Client: What is the target, and where does the binder sit?

Consultant: It is a Paenibacillus acyl carrier protein. The site is mostly helical, a hydrophobic patch bordered by acidic residues. Every structure and change in binding here is predicted, not measured.

Client: The target sequence is: MEIDERIKPCITGIFRHRIEVDEQTNLLKVGVDSINFIRIVVALEEEFDIEIMDAAVKLDNFTSLPRIRSLIAGYLEQRGAGNE

The starting nanobody, numbered sequentially rather than by an antibody scheme, is: QVQLVESGGGSVQAGGSLRLSCAASGYTSSIRLSGWFRQAPGKEREGVAALLSRSRFTYYADSVKGRFTVSLDNAKNTVYLQMNSLKPEDTALYYCAALVRLGGGSSPAGLELYWGQGTQVTVSA

This is the structural model for those sequences.
Amino acid sequence: MEIDERIKPCITGIFRHRIEVDEQTNLLKVGVDSINFIRIVVALEEEFDIEIMDAAVKLDNFTSLPRIRSLIAGYLEQRGAGNE
Amino acid sequence: QVQLVESGGGSVQAGGSLRLSCAASGYTSSIRLSGWFRQAPGKEREGVAALLSRSRFTYYADSVKGRFTVSLDNAKNTVYLQMNSLKPEDTALYYCAALVRLGGGSSPAGLELYWGQGTQVTVSA
Repeated sequence: MEIDERIKPCITGIFRHRIEVDEQTNLLKVGVDSINFIRIVVALEEEFDIEIMDAAVKLDNFTSLPRIRSLIAGYLEQRGAGNE
Repeated sequence: QVQLVESGGGSVQAGGSLRLSCAASGYTSSIRLSGWFRQAPGKEREGVAALLSRSRFTYYADSVKGRFTVSLDNAKNTVYLQMNSLKPEDTALYYCAALVRLGGGSSPAGLELYWGQGTQVTVSA
């Protein structure tokens, strides 16, 4: 919920026009492709101060809000679990 | 405050090669992502290749995989696009782009996209 409000601008910010992103939005249909999704990756890394592993930088992981949320939550959980 | 200057465009026959250059100046240490875009007449601008500054990992549009290679010369702050096996459908105005971390919050995560002026690539049959 709170994480979603930080994720959404990282997605919408790559477009010059306003788009709406919710649970059911197919990002491929709104214009995310095999190159511009890298902009989303970089925005997420900067927003959450994380490094997304090369193996996770693939288009399939960035086609919907739930997929992106799940990926980001996993990184944040690892950081918290390490208590560092 | 990043300036990008493309060069290396020109005319070539199908099957030929060209190497584009993009010289960056200004706050180049704040660049997070470098890339190449292209726009053919009557079409939308599309991404061609990208290079992550941190990992140096590279990404390509499906239409150019295996034919184009993006690389970086850190000493010269110059990003290259080596284009081999060129086809007439590669004809377009090619733009260098850089995603730069800036303070001030004018875009998500403080990132701003900078563009070069473009360099024309024409591939004749």

Does L111E, in CDR3, make the association less stable?

Consultant: Yes, far less stable in the prediction. Binder Leu111 lies against target Val42, Ala43 and Glu46, and the variant has no reliable pose. Glutamate probably suits neither the hydrophobic surface nor the neighbouring acid.

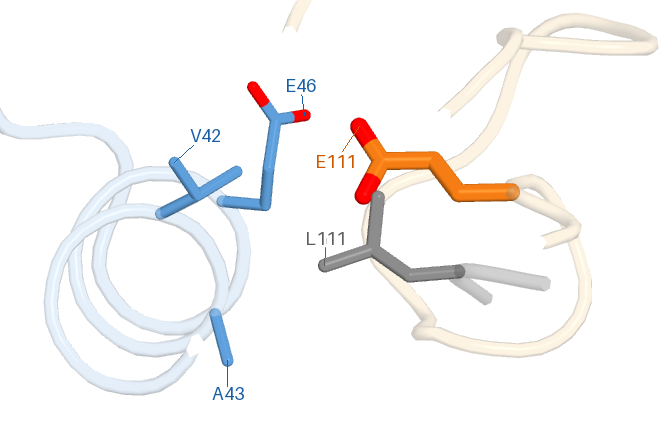
L111E overlaid on the earlier pose, with the old side chain gray, the new one orange, and target Val42, Ala43 and Glu46 blue. Dashes in these pictures mark polar contacts in a single prediction; the text goes by what most predictions agree on, which may be fewer bonds.

Client: What affinity change is expected for R32I, in CDR1?

Consultant: A large predicted decrease. Binder Arg32 touches target Val42 and forms a salt bridge with Glu46. Isoleucine cannot pair charges, which may explain why no convincing complex emerges.

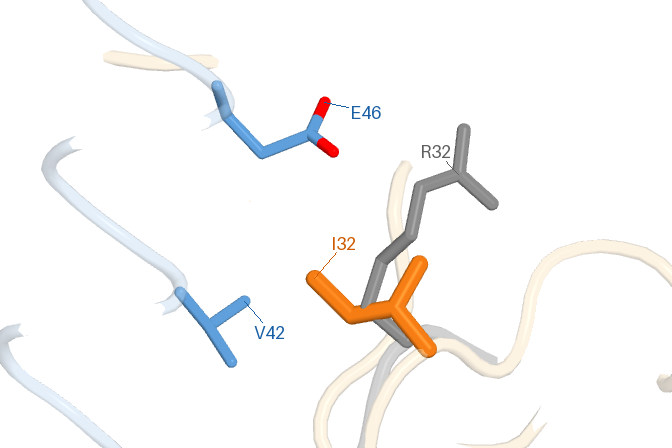
R32I overlaid on the earlier pose, beside target Val42 and Glu46.

Client: Would Y59N+L111I+L113D make the binder better?

Consultant: Probably not; predicted binding looks unchanged. Binder position 59 trades packing against target Ile38 and Val57 for a hydrogen bond to Ser34's backbone, while position 111 keeps only target Glu46. New salt bridges, including binder Asp113 to target Arg39, may compensate.

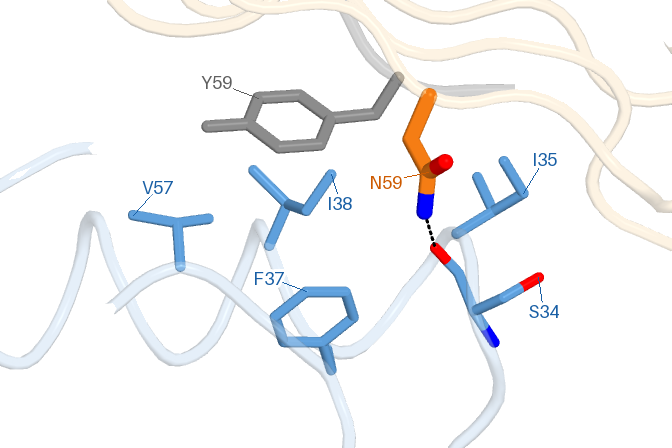
Y59N with target Ser34, Ile38 and Val57.

Client: With G103P in CDR3, would the complex be more or less stable?

Consultant: Far more stable, as modelled, so this becomes the incumbent, the design carried forward. Neither residue steadily touches the target, but binder Arg54 gains contacts with target Glu45, Asp54 and the Ile52 backbone. Proline may act indirectly by stiffening its loop.

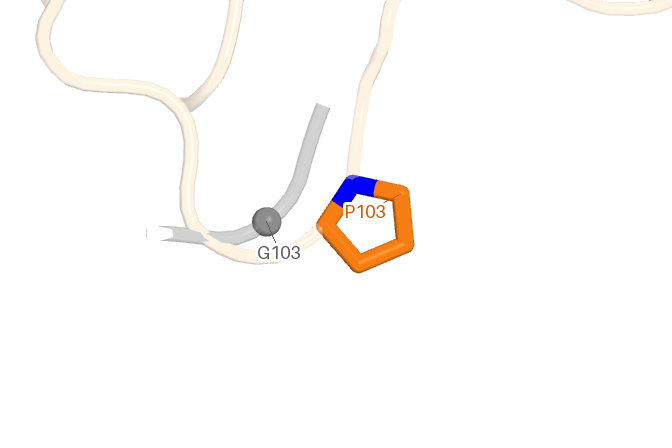
G103P, with no target residue near enough to draw.

Client: Is L99I+A109T+L111V neutral for binding?

Consultant: No, it is predicted to be very detrimental. The original CDR3 residues cover the target helix from Arg39 to Glu47, and the variant cannot be placed confidently. Three beta-branched replacements may fit poorly, though none can be singled out.

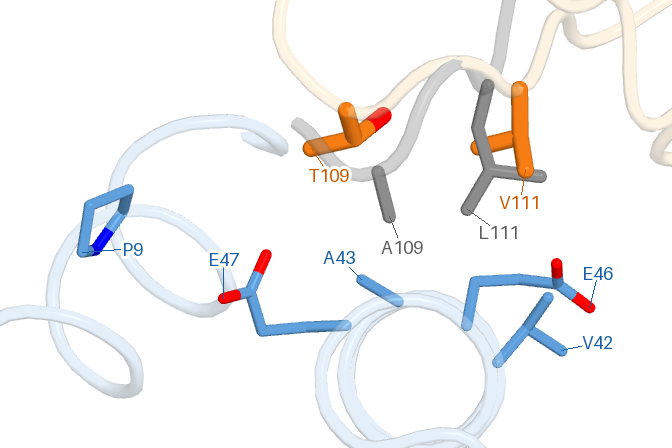
L111V and A109T near target Val42, Ala43, Glu46 and Glu47.

Client: Does L33D, in CDR1, destabilize the association?

Consultant: Yes, severely, by prediction. Binder Leu33 nestles against target Ile38, Arg39 and Val42, whereas aspartate yields no dependable pose. Burying a charge there is probably costly.

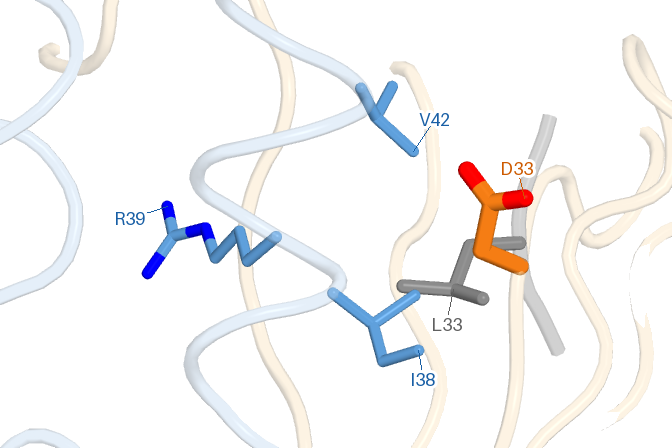
L33D with target Ile38, Arg39 and Val42.

Client: How is R32K+S55N+P108A expected to change affinity?

Consultant: A predicted increase makes it the incumbent. Binder Lys32 keeps the bridge to target Glu46, and binder Asn55 hydrogen-bonds to target Asp54, which serine only grazed. Binder Ala108 largely lets go of target Pro9. The new bond may help, but this trial cannot apportion credit.

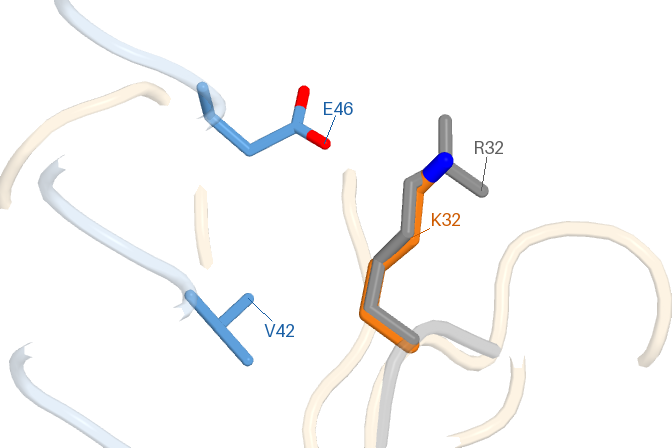
R32K with target Val42 and Glu46.

Client: Would L52F+R54Y+A109G improve the binder?

Consultant: Probably not; predicted binding looks far worse, with no trustworthy pose. Binder Leu52 and Ala109 only brush the target, but its Arg54 bridges to target Glu45, Glu51 and Asp54. Losing that charge is a plausible cause.

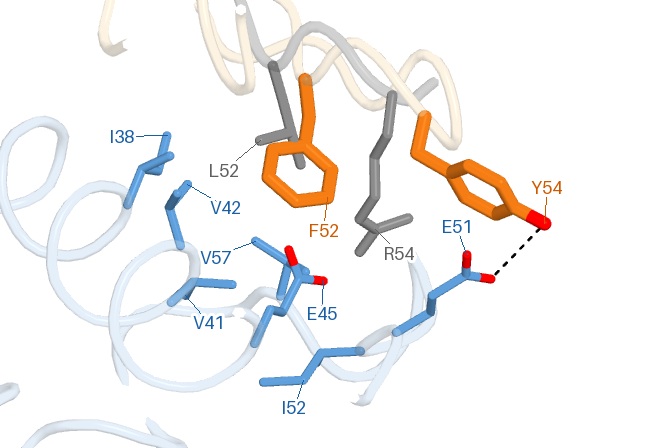
R54Y and L52F near target Ile38, Val42, Glu45 and Glu51.

Client: Would S53T+G105I+S107G leave the complex more or less stable?

Consultant: More stable in the model, and all three join the incumbent. Binder positions 53 and 105 still make no lasting contact, while Gly107 now skims target Glu46 and Glu47. Binder Ala108 gains packing against target Ala43 and a backbone hydrogen bond to Glu47, and binder Leu33 regains target Val42. Perhaps CDR3 settles closer.

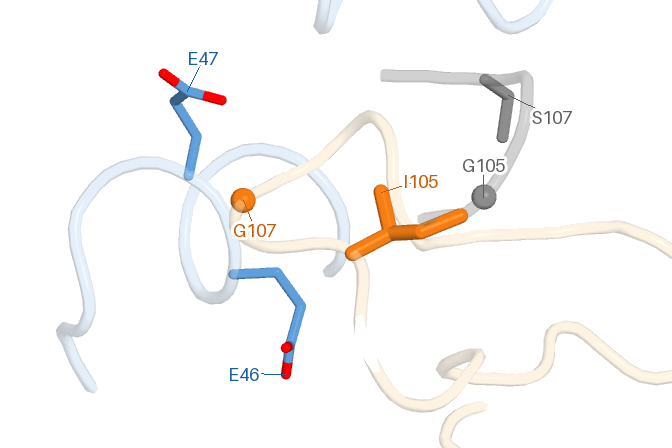
S107G and G105I near target Glu46 and Glu47, with the old binder overlaid on the new pose.

Client: Is N55Y+Y59F+L113A a neutral change?

Consultant: No, it is computed to be very harmful. Binder position 55 switches its hydrogen bond from target Asp54 to Glu51, and binder Arg54 loses packing against target Glu45. The other two substitutions preserve their contacts, so the size of the loss is not well explained.

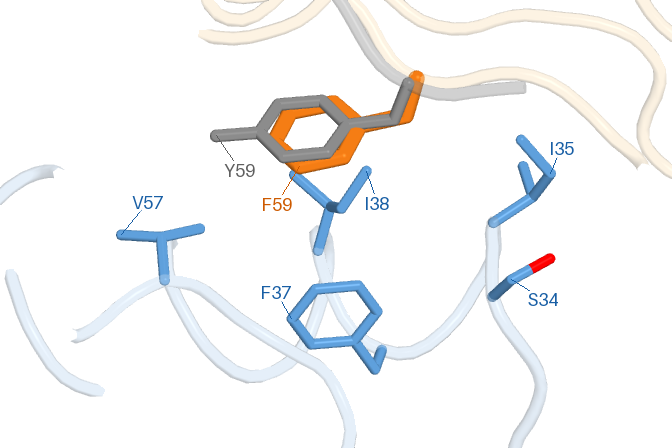
Y59F with target Ile38 and Val57.

Client: Does K32L+A108K+L113W make the association less stable?

Consultant: Yes, far less, as predicted. Binder Leu32 cannot bridge to target Glu46, and binder Lys108 lacks the backbone bond to target Glu47. Added packing against target Pro9, Cys10 and Arg39 apparently cannot compensate.

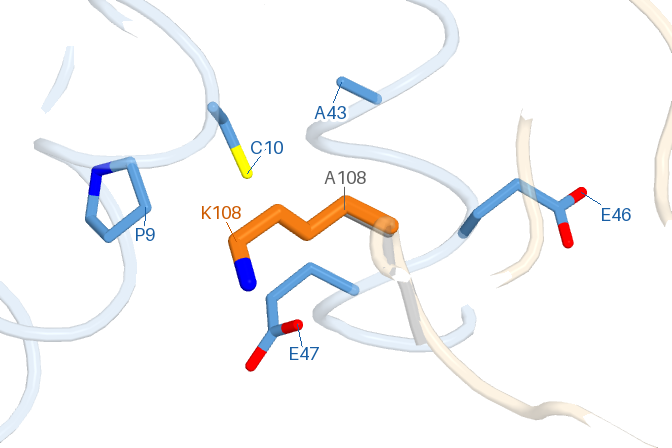
A108K with target Pro9, Cys10, Ala43 and Glu47.

Client: What is the expected affinity change for L33G?

Consultant: A large computed decrease. Glycine gives up leucine's hold on target Ile38, Arg39 and Val42, and binder Tyr59 loses its packing too. Since no charge is introduced, leucine's hydrophobic bulk itself seems to matter.

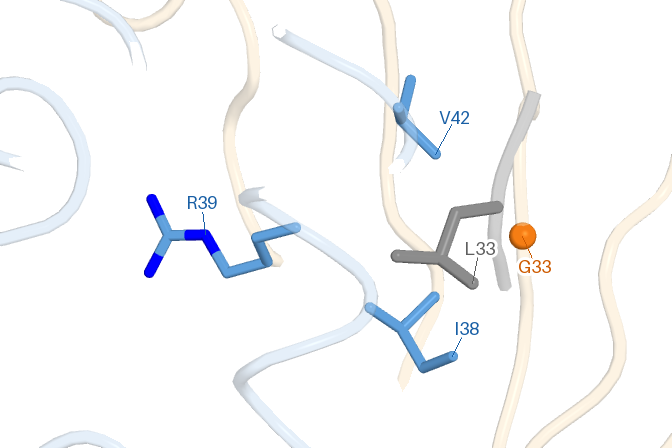
L33G with target Ile38, Arg39 and Val42.

Client: Would R101K, in CDR3, make a better binder?

Consultant: Probably not; modelled binding looks unchanged, so binder Arg101 stays. Both side chains rest against target Glu46 and form a salt bridge with it, suggesting either positive residue serves.

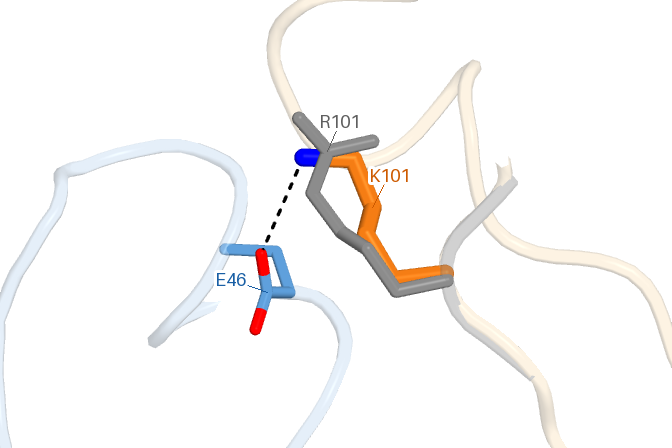
R101K with target Glu46.

Client: If Y59H+L111I+L113Y went in, would the complex be more or less stable?

Consultant: Much less stable, by prediction. Binder His59 reaches target Ser34 and Phe37 but loses Val57, and binder Ile111 loses target Val42. Binder Tyr113 adds packing against target Arg39. Poorer coverage of the two valines may outweigh the gains.

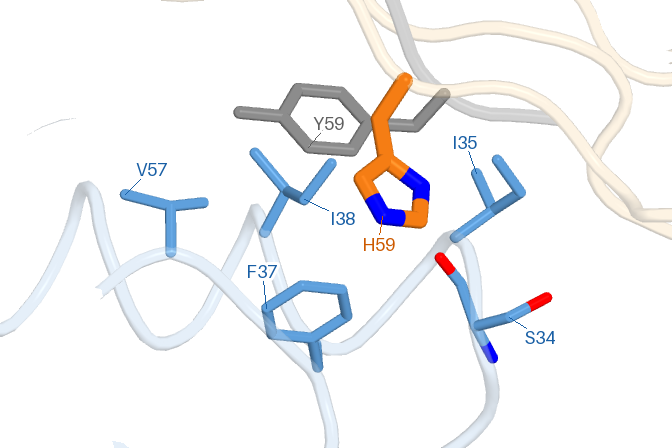
Y59H with target Ser34, Phe37, Ile38 and Val57.

Client: Is L33R+A50V+G107L neutral as far as binding goes?

Consultant: No, the prediction is strongly detrimental, with no credible pose. Binder Ala50 and Gly107 hardly meet the target, so suspicion falls on placing arginine against target Ile38 and Val42, beside positive Arg39. Crowding from the other substitutions is also possible.

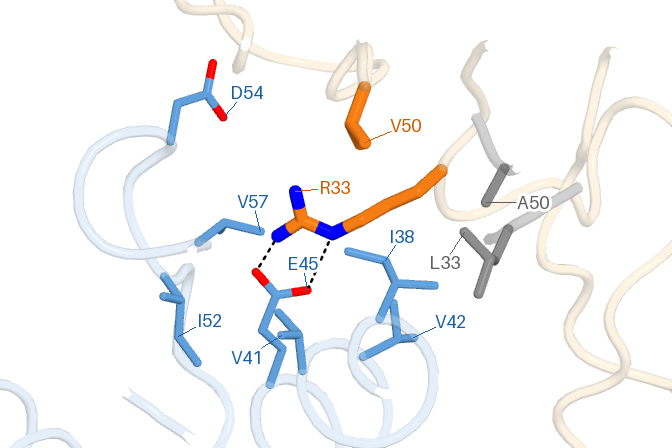
L33R and A50V near target Ile38, Val42 and Glu45.

Client: Does L33Q+G107K+L111W weaken the association?

Consultant: Yes, greatly, in the model. Binder Gln33 retains only target Ile38, and binder Ala108 loses its bond to target Glu47 and its packing against Ala43. Positions 107 and 111 keep their partners, though the larger side chains may displace the loop.

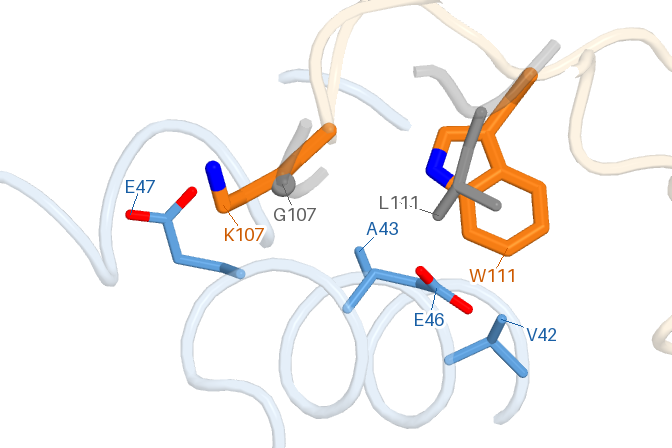
L111W and G107K with target Val42, Ala43, Glu46 and Glu47.

Client: What should N55Y+Y59M+L113E do to affinity?

Consultant: A large decrease is expected. Binder Tyr55 leaves target Asp54 for Glu51, which loses its salt bridge to binder Arg54. Binder Met59 exchanges target Val57 for target Phe37. A new bridge from binder Glu113 to target Arg39 seems insufficient to offset this CDR2 rearrangement.

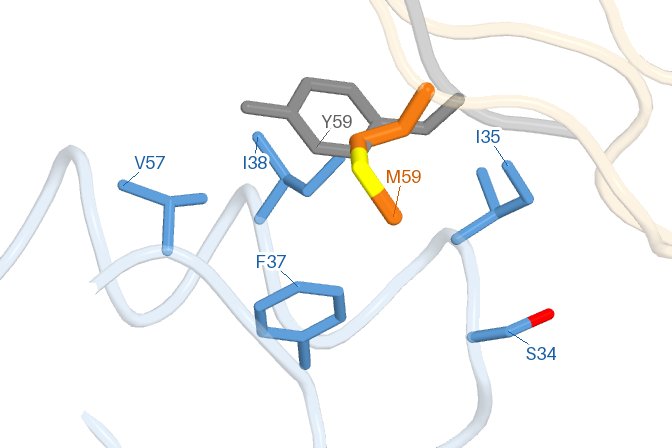
Y59M with target Phe37, Ile38 and Val57.

Client: Would L33N+R54N+L111F make the binder better?

Consultant: Probably not; it looks far worse in the prediction, and its placement is uncertain. It alters both binder leucines covering target Val42 and removes the charge facing target Glu45, Glu51 and Asp54. Any of these could contribute.

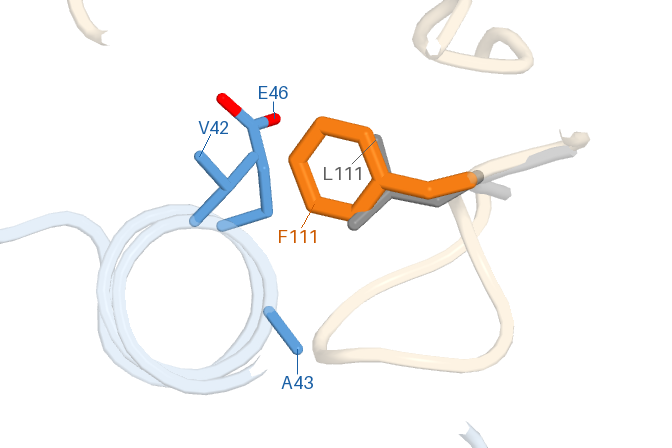
L111F overlaid on the earlier pose, beside target Val42, Ala43 and Glu46.

Client: With L111F alone, is the complex more or less stable?

Consultant: Less stable, as computed. Phenylalanine still meets target Val42, Ala43 and Glu46, but binder Lys32 loses its salt bridge and binder Leu33 loses target Val42. The ring probably crowds its neighbours.

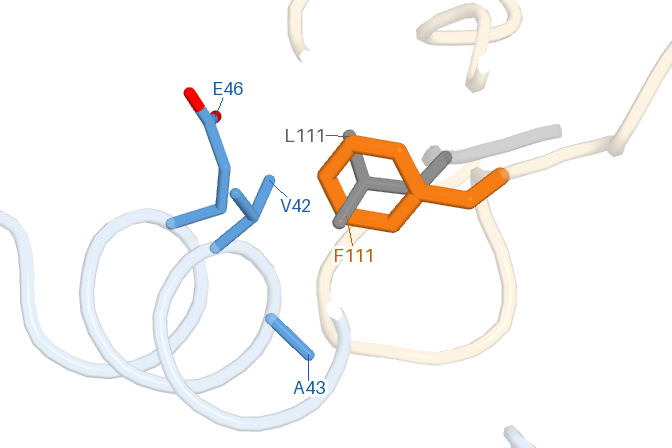
L111F with target Val42, Ala43 and Glu46.

Client: Which design comes out best overall?

Consultant: The incumbent carrying R32K+S53T+S55N+G103P+G105I+S107G+P108A, predicted to bind far better than the start, with a confidently modelled interface. Its sequence is: QVQLVESGGGSVQAGGSLRLSCAASGYTSSIKLSGWFRQAPGKEREGVAALLTRNRFTYYADSVKGRFTVSLDNAKNTVYLQMNSLKPEDTALYYCAALVRLPGISGAAGLELYWGQGTQVTVSA

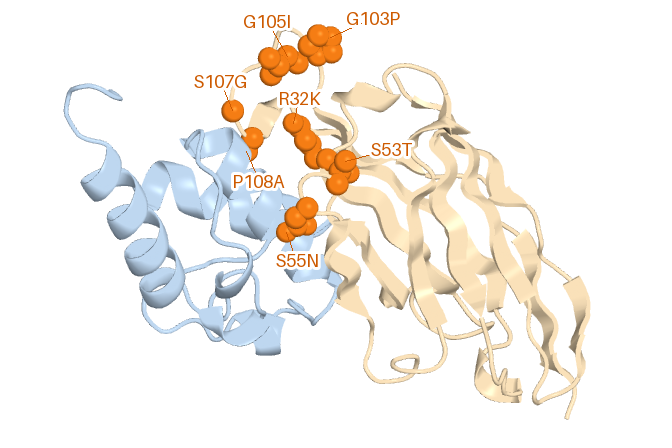
The whole final complex, target pale blue and binder pale orange, with side chains that differ from the start as orange spheres.

Client: What does this target want from a binder?

Consultant: The predictions favor a snug hydrophobic centre: binder Leu33 and Leu111, alongside Leu99 and Tyr59, covering target Ile38, Val42, Ala43 and Val57. Around it they favor positive side chains, at binder positions 32 and 101 for target Glu46, and at 54 for target Glu45, Glu51 and Asp54. Binder Asn55 and Phe57 also engage that aspartate.

In CDR3 they favor Pro103, and possibly small residues at 107 and 108, though those, like Asn55, arrive only in combinations. They argue against charge, polarity or lost bulk at binder position 33, an acid or aromatic ring at 111, and removing the positive charges that face the target's acidic rim.